The target is the probable leucine-rich repeat receptor-like serine/threonine-protein kinase At3g14840, represented by this sequence: MTALTSLSIATNSFSGPIPKELGNLKELTMLAFGSNNFSGTLPPELGNLVKLKELYMDSCRFSGEIPSTFAKLTNMQLL

The starting binder is a nanobody, numbered sequentially along its chain: QVQLQESGGGLVQAGGSLRLSCAVSGIIVSDNVMYWYRQAPGKQRELVAIILEHDVTMYADSAKGRFTISRDNTKNTVYLQMDNLKPEDTAVYYCNAERGGVHYWGQGTQVTVSS

Modelled complex:
């Protein structure tokens, strides 16, 4: 019925890579996964979240560069 | 009224398996984020597993590879399959639904894993 617009899993003990399938949640305006043990590179599929305004990813163990697909996220603040 | 009822807990030996169920009313499980939390004595409640729309799942490090969250939309029920159980998994397990920023909790089901 209602598509998810806000998701926070911050301040938990999650690890490993962010699932690329989060890019399917096209109505998200806020996504927070900071203060976890997430690692690896950010999935380029997050660039599909064209409505995203806030992305919180601080205090994790990500590596590599921000995916070039994030250029599509013209209103997004990386936090 | 939103109601969540957990069941399927019990006493099990280490290495064993349990399947927890969460019967939900007042919220459609397929349309909302569903969570499993647990709380061991003297510890803070911790998020164990989450299931999102399109059946996207995520797990805490302590559960990854051993626990599987799922749901049956025709029964409006969420499950937690717990395999290869360890004594440190001993806790009260809570089902949780989120709608509009509000979290709704069940009363919990006790899981006790003996060595």
């Amino acid at each position: 019925m209602t598509a998810l617009t806000s998701l926070s899993i911050a301040t938990n003990s999650f690890s490993g890579p962010i699932p690329k399938e989060l890019g399917n949640l096209k109505e998200l305006t806020m996504l927070a996964f900071g203060s976890n043990n997430f690692s690896g590179t950010l999935p380029p599929e997050l660039g599909n979240l064209v409505k995203l305004k806030e992305l919180y990813m601080d205090s994790c163990r990500f590596s590599g560069e921000i995916p070039s697909t994030f250029a599509k996220l013209t209103n997004m603040q990386l936090l | 009224q939103v109601q969540l009822q957990e069941s399927g807990g019990g006493l099990v030996q280490a290495g064993g398996s349990l399947r927890l169920s969460c019967a939900v009313s007042g919220i459609i499980v397929s349309d909302n984020v569903m969570y499993w939390y647990r709380q061991a004595p003297g510890k803070q409640r911790e998020l164990v597993a989450i299931i999102l729309e399109h059946d996207v799942t995520m797990y805490a490090d302590s559960a990854k590879g051993r626990f599987t969250i799922s749901r049956d939309n025709t029964k409006n029920t969420v499950y937690l399959q717990m395999d290869n159980l360890k004594p440190e998994d001993t806790a009260v397990y809570y089902c949780n639904a989120e709608r509009g920023g509000v979290h709704y909790w069940g009363q919990g089901t006790q899981v006790t894993v003996s060595s």

Every structure and effect described here is a computed prediction, and none rests on a binding measurement.

The first candidate puts leucine in place of Val33 in the binder's CDR1 and tryptophan in place of Tyr59 in its CDR2. In the starting design, Val33 rests against target Leu4, while Tyr59 only grazes target Phe14. The double swap is predicted to compromise affinity severely. No reliable bound arrangement emerges, and although either larger side chain might crowd its surroundings, their effects cannot be separated. The starting design remains the template, the best design so far on which each candidate is built.

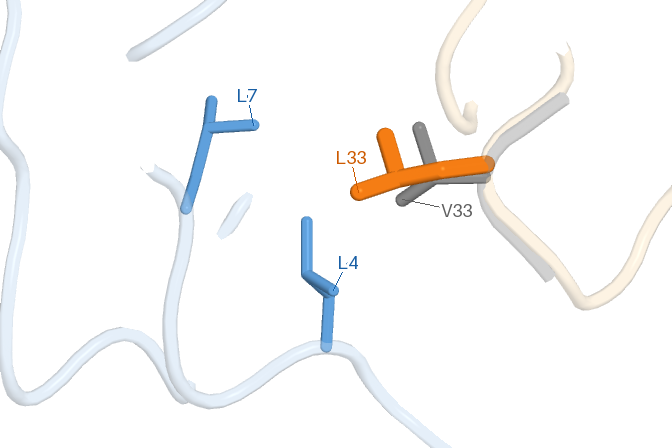
Leucine in place of binder Val33 beside target Leu4 and Leu7, with the old side chain gray, the new one orange and target residues blue. Only one of the repeated predictions is pictured each time, with dashes for its possible hydrogen bonds; the text goes by what most predictions agree on, which may be fewer bonds.

The next candidate has leucine in place of Thr57, a CDR2 residue that brushes target Pro19. When this swap is introduced, the modelled complex is about as tight as before, and the template is unchanged. Leucine also just brushes Pro19. Nearby, binder Ile50 gains contact with target Ile9 while binder Met58 loses target Phe14, shifts that may offset each other.

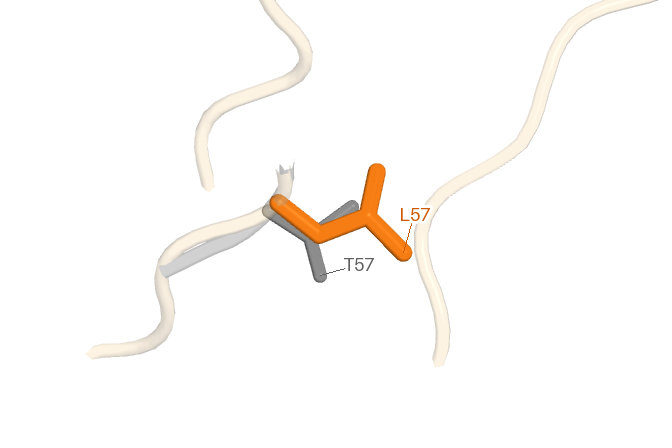
Leucine in place of binder Thr57.

Leucine in place of Glu53 is then combined with proline in place of Tyr59, both in CDR2. Glu53 hydrogen-bonds to the backbone of target Leu4 and lies against target Leu25, whereas Tyr59 hardly reaches target Phe14. The computed verdict is strongly detrimental. The candidate has no dependable placement on the target. Leucine cannot supply glutamate's side-chain hydrogen bond, and proline may distort the binder's backbone, so either could be responsible.

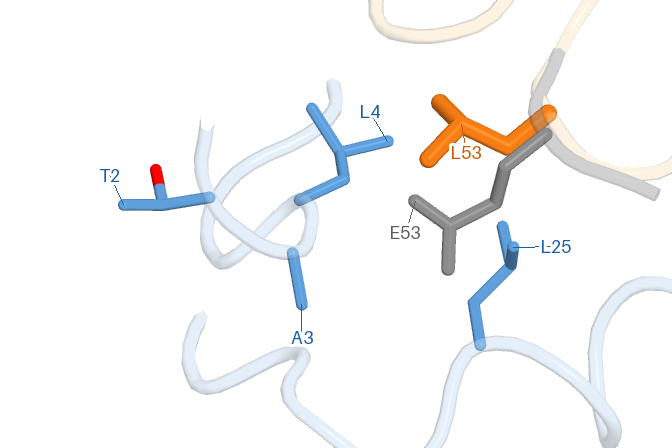
Leucine in place of binder Glu53, with target Thr2, Ala3, Leu4 and Leu25.

Another candidate carries only leucine in place of Tyr59, replacing the ring that skims target Phe14. Relative to the template, predicted binding persists essentially unchanged, and the swap is not kept. Leucine skims Phe14 in the same way, and binder Ile50 picks up target Ile9 without evident benefit. Neither the ring nor the hydroxyl of tyrosine seems necessary here.

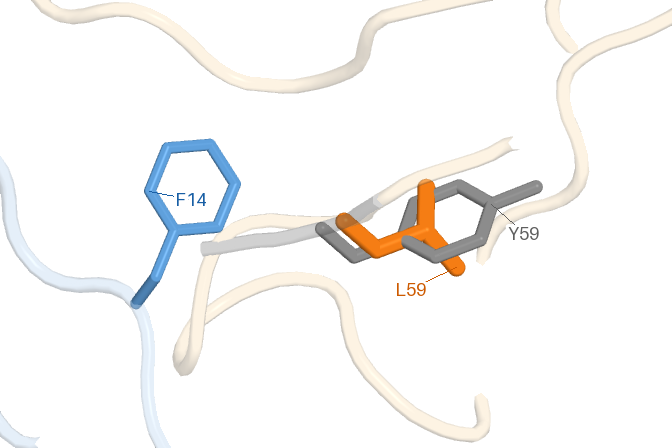
Leucine in place of binder Tyr59, next to target Phe14.

Alanine in place of Asp31 comes together with phenylalanine in place of Tyr59. Asp31, in CDR1, sits against target Met1, and Tyr59 lies at the margin of target Phe14. This variant shows about the same modelled binding as the template, which is retained. Ala31 makes only glancing contact with target Met1 and Thr2, and Phe59 stays at the margin of Phe14. The contact between Asp31 and Met1 therefore appears to contribute little.

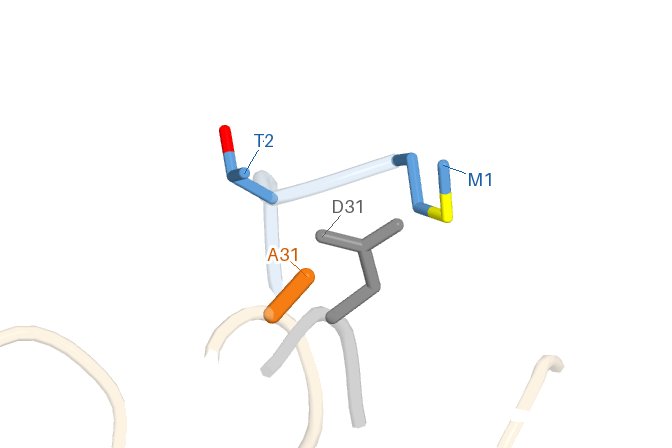
Alanine in place of binder Asp31, near target Met1 and Thr2.

Serine in place of Leu52 alters a CDR2 residue that presses against target Leu7. The swap is predicted to compromise affinity greatly. No convincing complex is obtained, so the serine's contacts are unknown. A small polar side chain probably cannot cover the hydrophobic surface around Leu7 as leucine does.

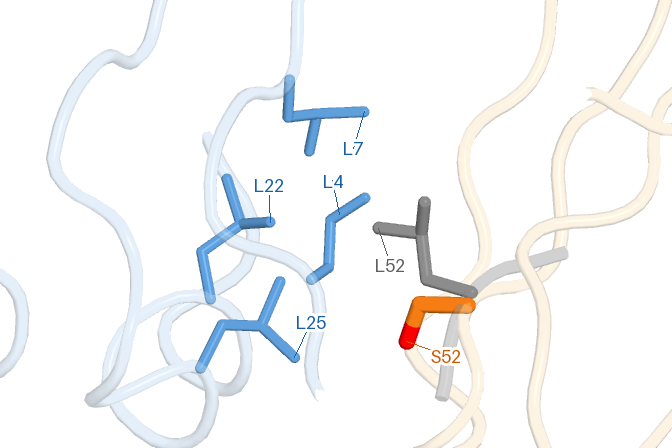
Serine in place of binder Leu52, among target Leu4, Leu7, Leu22 and Leu25.

Further along CDR2, leucine in place of His54 changes a residue that leans on target Asn24. With this swap, the computed complex is tighter, and the candidate becomes the template. Leu54 keeps the contact with Asn24 and also reaches target Thr2 and Leu25, while Leu25 now meets binder Leu52 instead of Glu53. An aliphatic side chain plausibly joins this cluster of leucines more readily than the polar imidazole does.

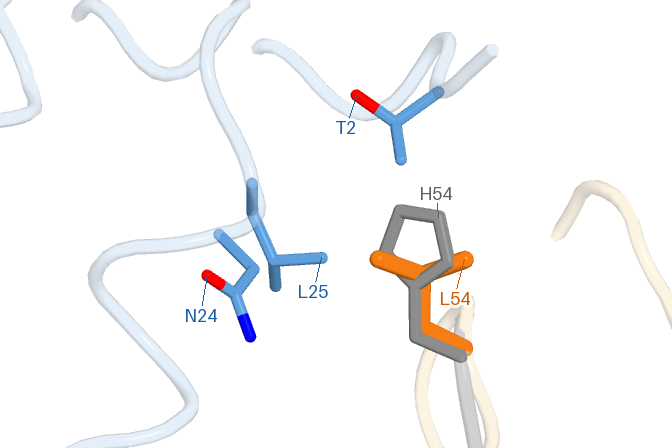
Leucine in place of binder His54, with target Thr2, Asn24 and Leu25.

Leucine in place of Thr57 is tried again on the new template, where threonine still grazes target Pro19. The predicted effect is inconsequential, and the swap is left out. Leu57 engages Pro19 no more firmly, although binder Ile50 again gains target Ile9. Position 57 seems too peripheral for extra hydrophobic bulk to matter by itself.

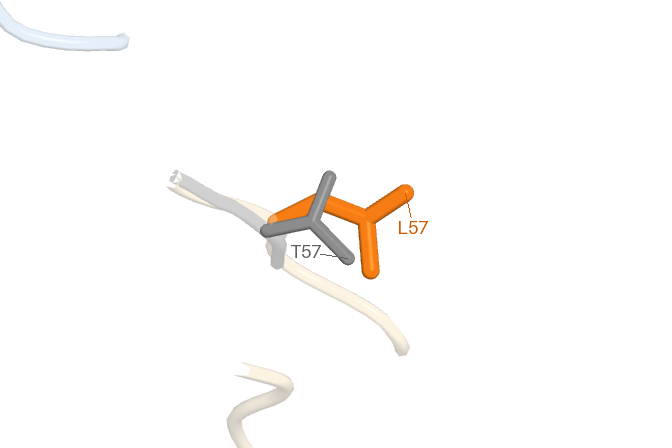
Leucine in place of Thr57 on the binder.

The following candidate has methionine in place of Ile50, a CDR2 residue in contact with target Phe14. Compared with the template, predicted binding deteriorates. Met50 touches both Ile9 and Phe14 of the target, but binder Met58 loses its hold on Phe14. The longer, more flexible side chain may be competing with its neighbour for the same hydrophobic patch.

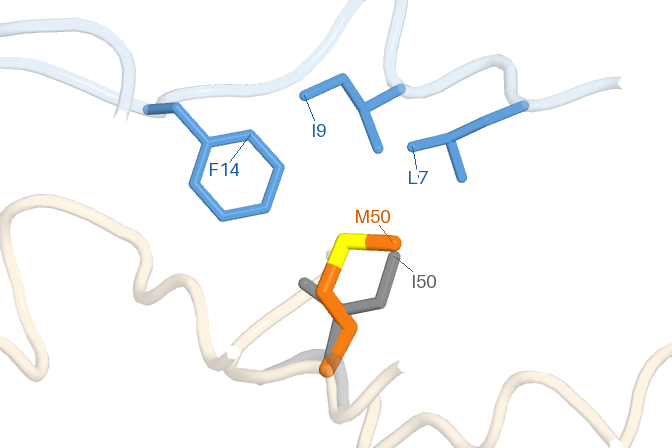
Methionine in place of binder Ile50, facing target Leu7, Ile9 and Phe14.

Asparagine in place of Met34 changes a CDR1 residue that has no persistent contact with the target. The variant shows improved binding in the prediction, so Asn34 joins Leu54 in the template. Asparagine makes no lasting target contact either, and the interface does not explain the gain. This position usually faces into a nanobody's core, so an indirect effect on loop shape is conceivable.

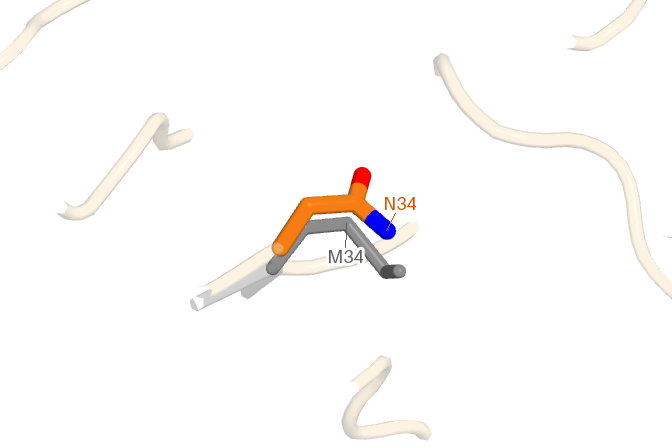
Asparagine in place of binder Met34.

Threonine in place of Glu53 is next paired with isoleucine in place of Thr57. In the current template, Glu53 lies along target Thr2, Ala3 and Leu4 and hydrogen-bonds to the backbone of Ala3 and Leu4, while Thr57 brushes target Pro19. The pair is expected to compromise affinity heavily. Thr53 only grazes target Thr2, Leu4 and Leu25, without the hydrogen bonds, and Ile57 still brushes Pro19. Binder Leu52 also loses target Leu25, and binder Leu54 loses target Thr2. Threonine may be too short to reach the target backbone, though this candidate does not isolate that swap.

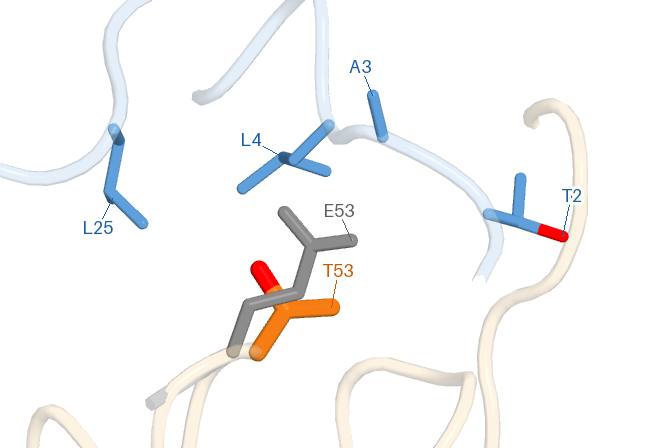
Threonine in place of binder Glu53, alongside target Thr2, Ala3, Leu4 and Leu25.

Leucine in place of Glu53 now appears alone, at the residue that bonds to the backbone of target Ala3 and Leu4. When it is introduced, the modelled complex is far weaker. Leu53 settles against target Leu25 and gives up the stretch from Thr2 to Leu4. Once more, binder Leu52 parts from Leu25 and binder Leu54 from Thr2. The likely reason is that the carboxylate, which can accept hydrogen bonds from backbone amides, holds this stretch and the neighbouring leucines in register, a job no hydrocarbon side chain can do in the same way.

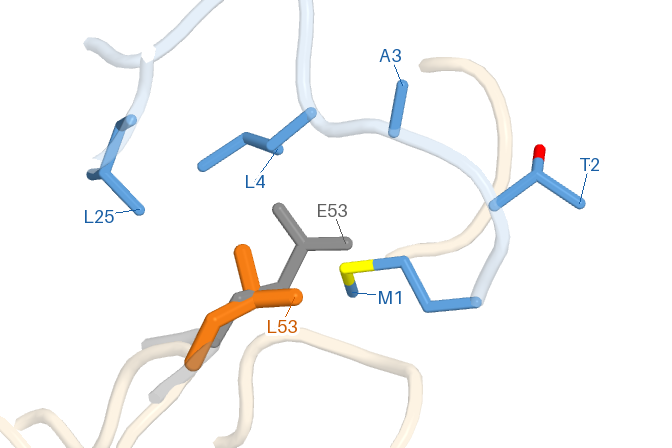
Leucine in place of binder Glu53, with target Met1, Thr2, Ala3, Leu4 and Leu25.

A further candidate combines isoleucine in place of Leu52 with glycine in place of Thr57. Leu52 nestles against target Leu7 and Leu25, and Thr57 skims target Pro19. The computed verdict is sharply detrimental. Ile52 meets target Leu22 instead, Gly57 has no regular partner, and binder Glu53 loses target Thr2 and Ala3, including the hydrogen bond to Ala3. Branching close to the backbone at position 52 could shift the loop, as could the flexibility of glycine, and the blame cannot be assigned to either alone.

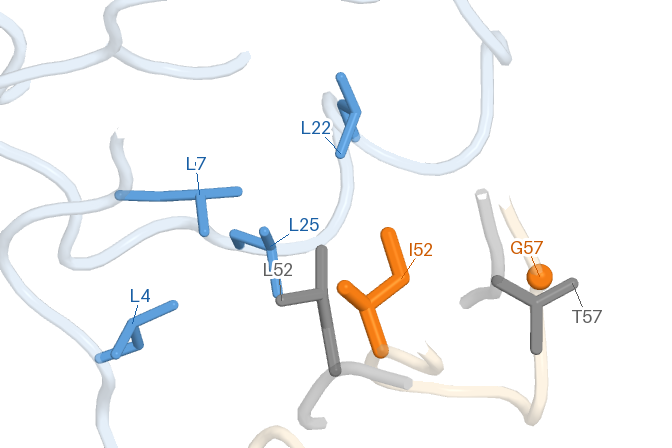
Isoleucine in place of binder Leu52 and glycine in place of binder Thr57, with target Leu4, Leu7, Leu22 and Leu25.

Lysine in place of Ile50 returns to the CDR2 residue that rests on target Phe14. Against the template, predicted binding deteriorates greatly. No trustworthy bound structure results. Burying a charge beside target Ile9 and Phe14 would probably be costly, and together with the methionine result, this suggests that the site prefers a compact hydrophobic residue.

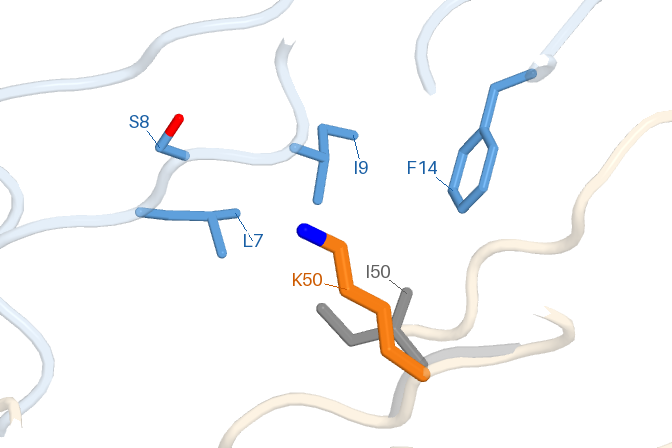
Lysine in place of binder Ile50, laid onto the template's pose, with target Leu7, Ser8, Ile9 and Phe14.

Phenylalanine in place of Leu52 is accompanied by valine in place of Met58, also in CDR2. Leu52 contacts target Leu7 and Leu25, while Met58 extends among target Ile9, Phe14, Pro19 and Phe38. The variant shows much reduced binding in the prediction. It cannot be placed on the target with confidence. The aromatic ring may be too bulky at position 52, valine may be too short to fill the space methionine occupies, or both may apply.

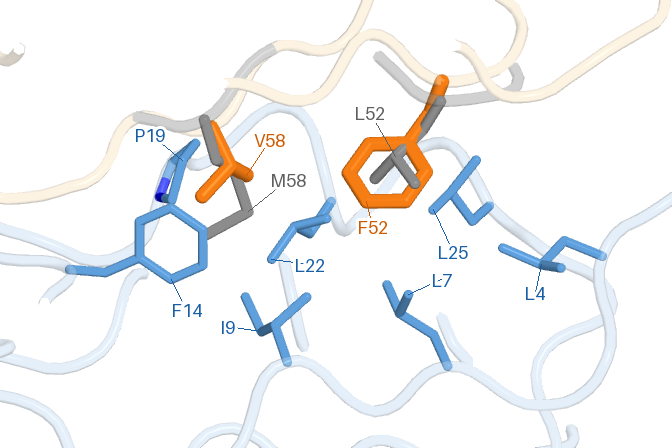
Valine in place of binder Met58 and phenylalanine in place of binder Leu52, amid target residues including Leu7, Ile9, Phe14, Pro19 and Leu25.

Arginine in place of Glu53 changes the side chain that lies along target Thr2 to Leu4 and bonds to the backbone there. This swap is predicted to compromise affinity severely. No well-defined complex is found. Arginine is longer, oppositely charged and a hydrogen-bond donor, which fits the inference that this position needs an acceptor with glutamate's reach.

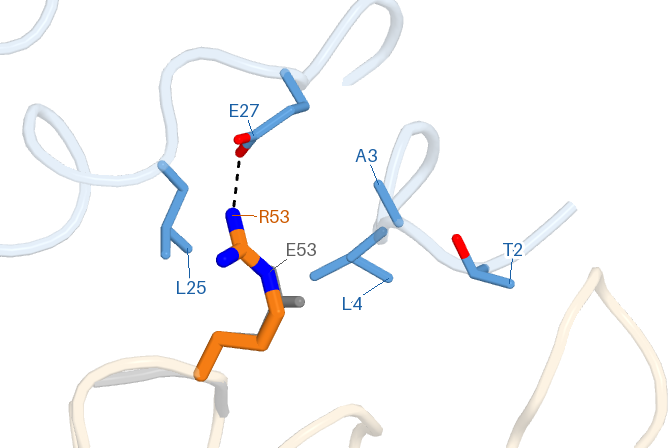
Arginine in place of binder Glu53, with target Thr2, Ala3, Leu4, Leu25 and Glu27.

In CDR3, serine in place of Arg99 replaces a residue with no sustained target contact. With serine present, the computed complex is scarcely different, and the template keeps its arginine. Ser99 likewise finds no steady partner, presumably because this part of CDR3 lies outside the binding surface.

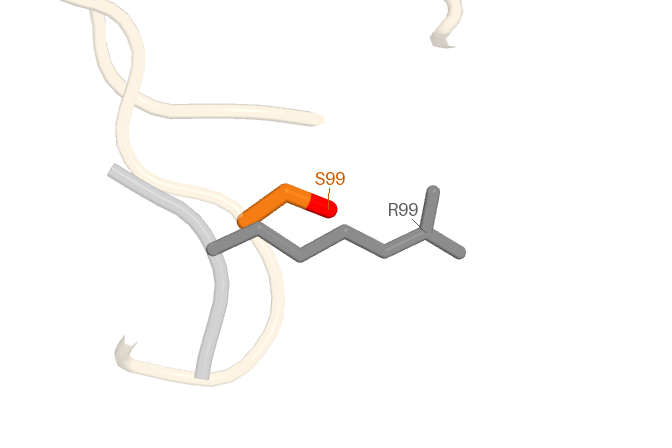
Serine in place of binder Arg99.

Phenylalanine in place of Leu54 revisits the CDR2 position that touches target Thr2, Asn24 and Leu25. The predicted effect is detrimental. Phe54 keeps Asn24 and Leu25 but loses Thr2. Elsewhere in the binder, Glu53 trades target Thr2 for Leu25, Leu52 loses Leu25, and Ile50 loses target Phe14. Since histidine also fares worse than leucine here, a flat ring may fit less well than a branched aliphatic group, even when the ring is hydrophobic.

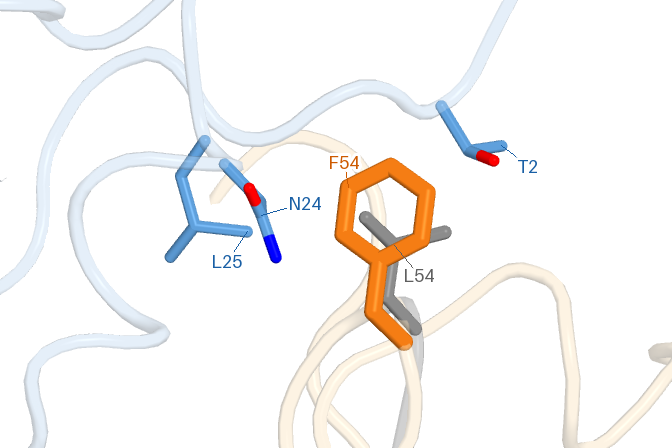
Phenylalanine in place of binder Leu54, beside target Thr2, Asn24 and Leu25.

Isoleucine in place of Val56 is tried together with leucine in place of Thr57. Val56, in CDR2, lies against target Glu21 and Leu22, and Thr57 grazes target Pro19. Relative to the template, predicted binding improves, and both swaps are kept. Ile56 retains valine's partners and extends to target Leu25, while Leu57 still only grazes Pro19. Binder Ile50 gains target Ile9 and binder Lys64 adds a hydrogen bond to target Ser15, whereas binder Leu52 and Asp61 no longer pack against Leu25 and Ser15, respectively. Leu57 alone makes little difference on earlier templates, so isoleucine's longer reach into the leucine patch is a plausible explanation, but Ile56 is not tested alone and the gain belongs to the pair.

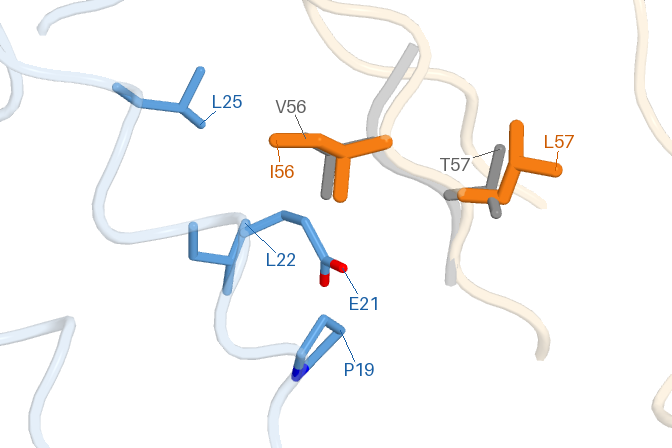
Isoleucine in place of binder Val56 and leucine in place of binder Thr57, with target Pro19, Glu21, Leu22 and Leu25.

This candidate is the best overall, with a confidently modelled interface and predicted binding far better than that of the starting design. It carries asparagine in place of Met34, leucine in place of His54, isoleucine in place of Val56 and leucine in place of Thr57.

Its sequence is: QVQLQESGGGLVQAGGSLRLSCAVSGIIVSDNVNYWYRQAPGKQRELVAIILELDILMYADSAKGRFTISRDNTKNTVYLQMDNLKPEDTAVYYCNAERGGVHYWGQGTQVTVSS

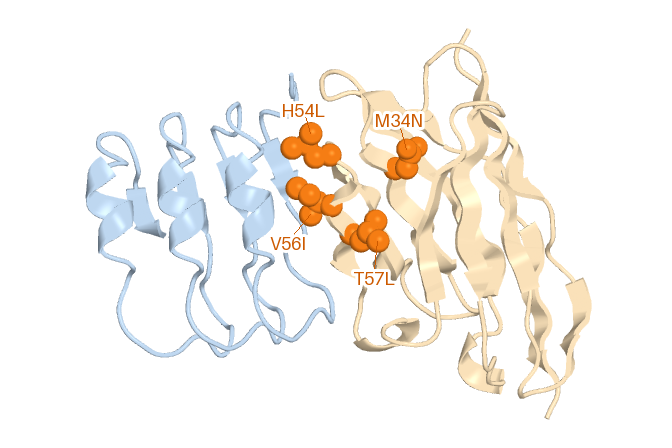
The whole final complex, with the target pale blue, the binder pale orange and the side chains that differ from the start as orange spheres.

For this target, the predictions favor a binder that covers a hydrophobic face with CDR2 and the adjoining framework, secured by hydrogen bonds at either end. At one end, binder Glu53 bonds to the backbone of target Ala3 and Leu4. At the other, framework Asp61 bonds to target Ser13 and Ser15, and framework Lys64 to Ser15. Framework Leu47 and Ala60 help enclose target Phe14, although no candidate tests these framework residues.

Between the hydrogen bonds, the predictions favor nonpolar side chains of closely matched size. These are isoleucine at binder position 50 against target Ile9 and Phe14, leucine at 52 against target Leu7, leucine at 54 beside target Thr2 and Asn24, and isoleucine at 56, introduced with Leu57, against target Glu21, Leu22 and Leu25. Binder Val33 on target Leu4 and binder Met58 in the patch around target Phe14 also seem worth keeping, though each is changed only alongside another swap. Asn34 is favored for reasons the contacts do not reveal, while positions 31, 57, 59 and 99 tolerate at least some substitution.

The predictions disfavor replacing Glu53, a long or charged side chain at position 50, a small polar one at 52 and a ring at 54. Every candidate that alters Leu52 fares far worse, including those that pair a hydrophobic replacement with a second swap. Added hydrophobic bulk is therefore expected to help only where its shape fits and the glutamate's hydrogen bonds to the target backbone remain intact.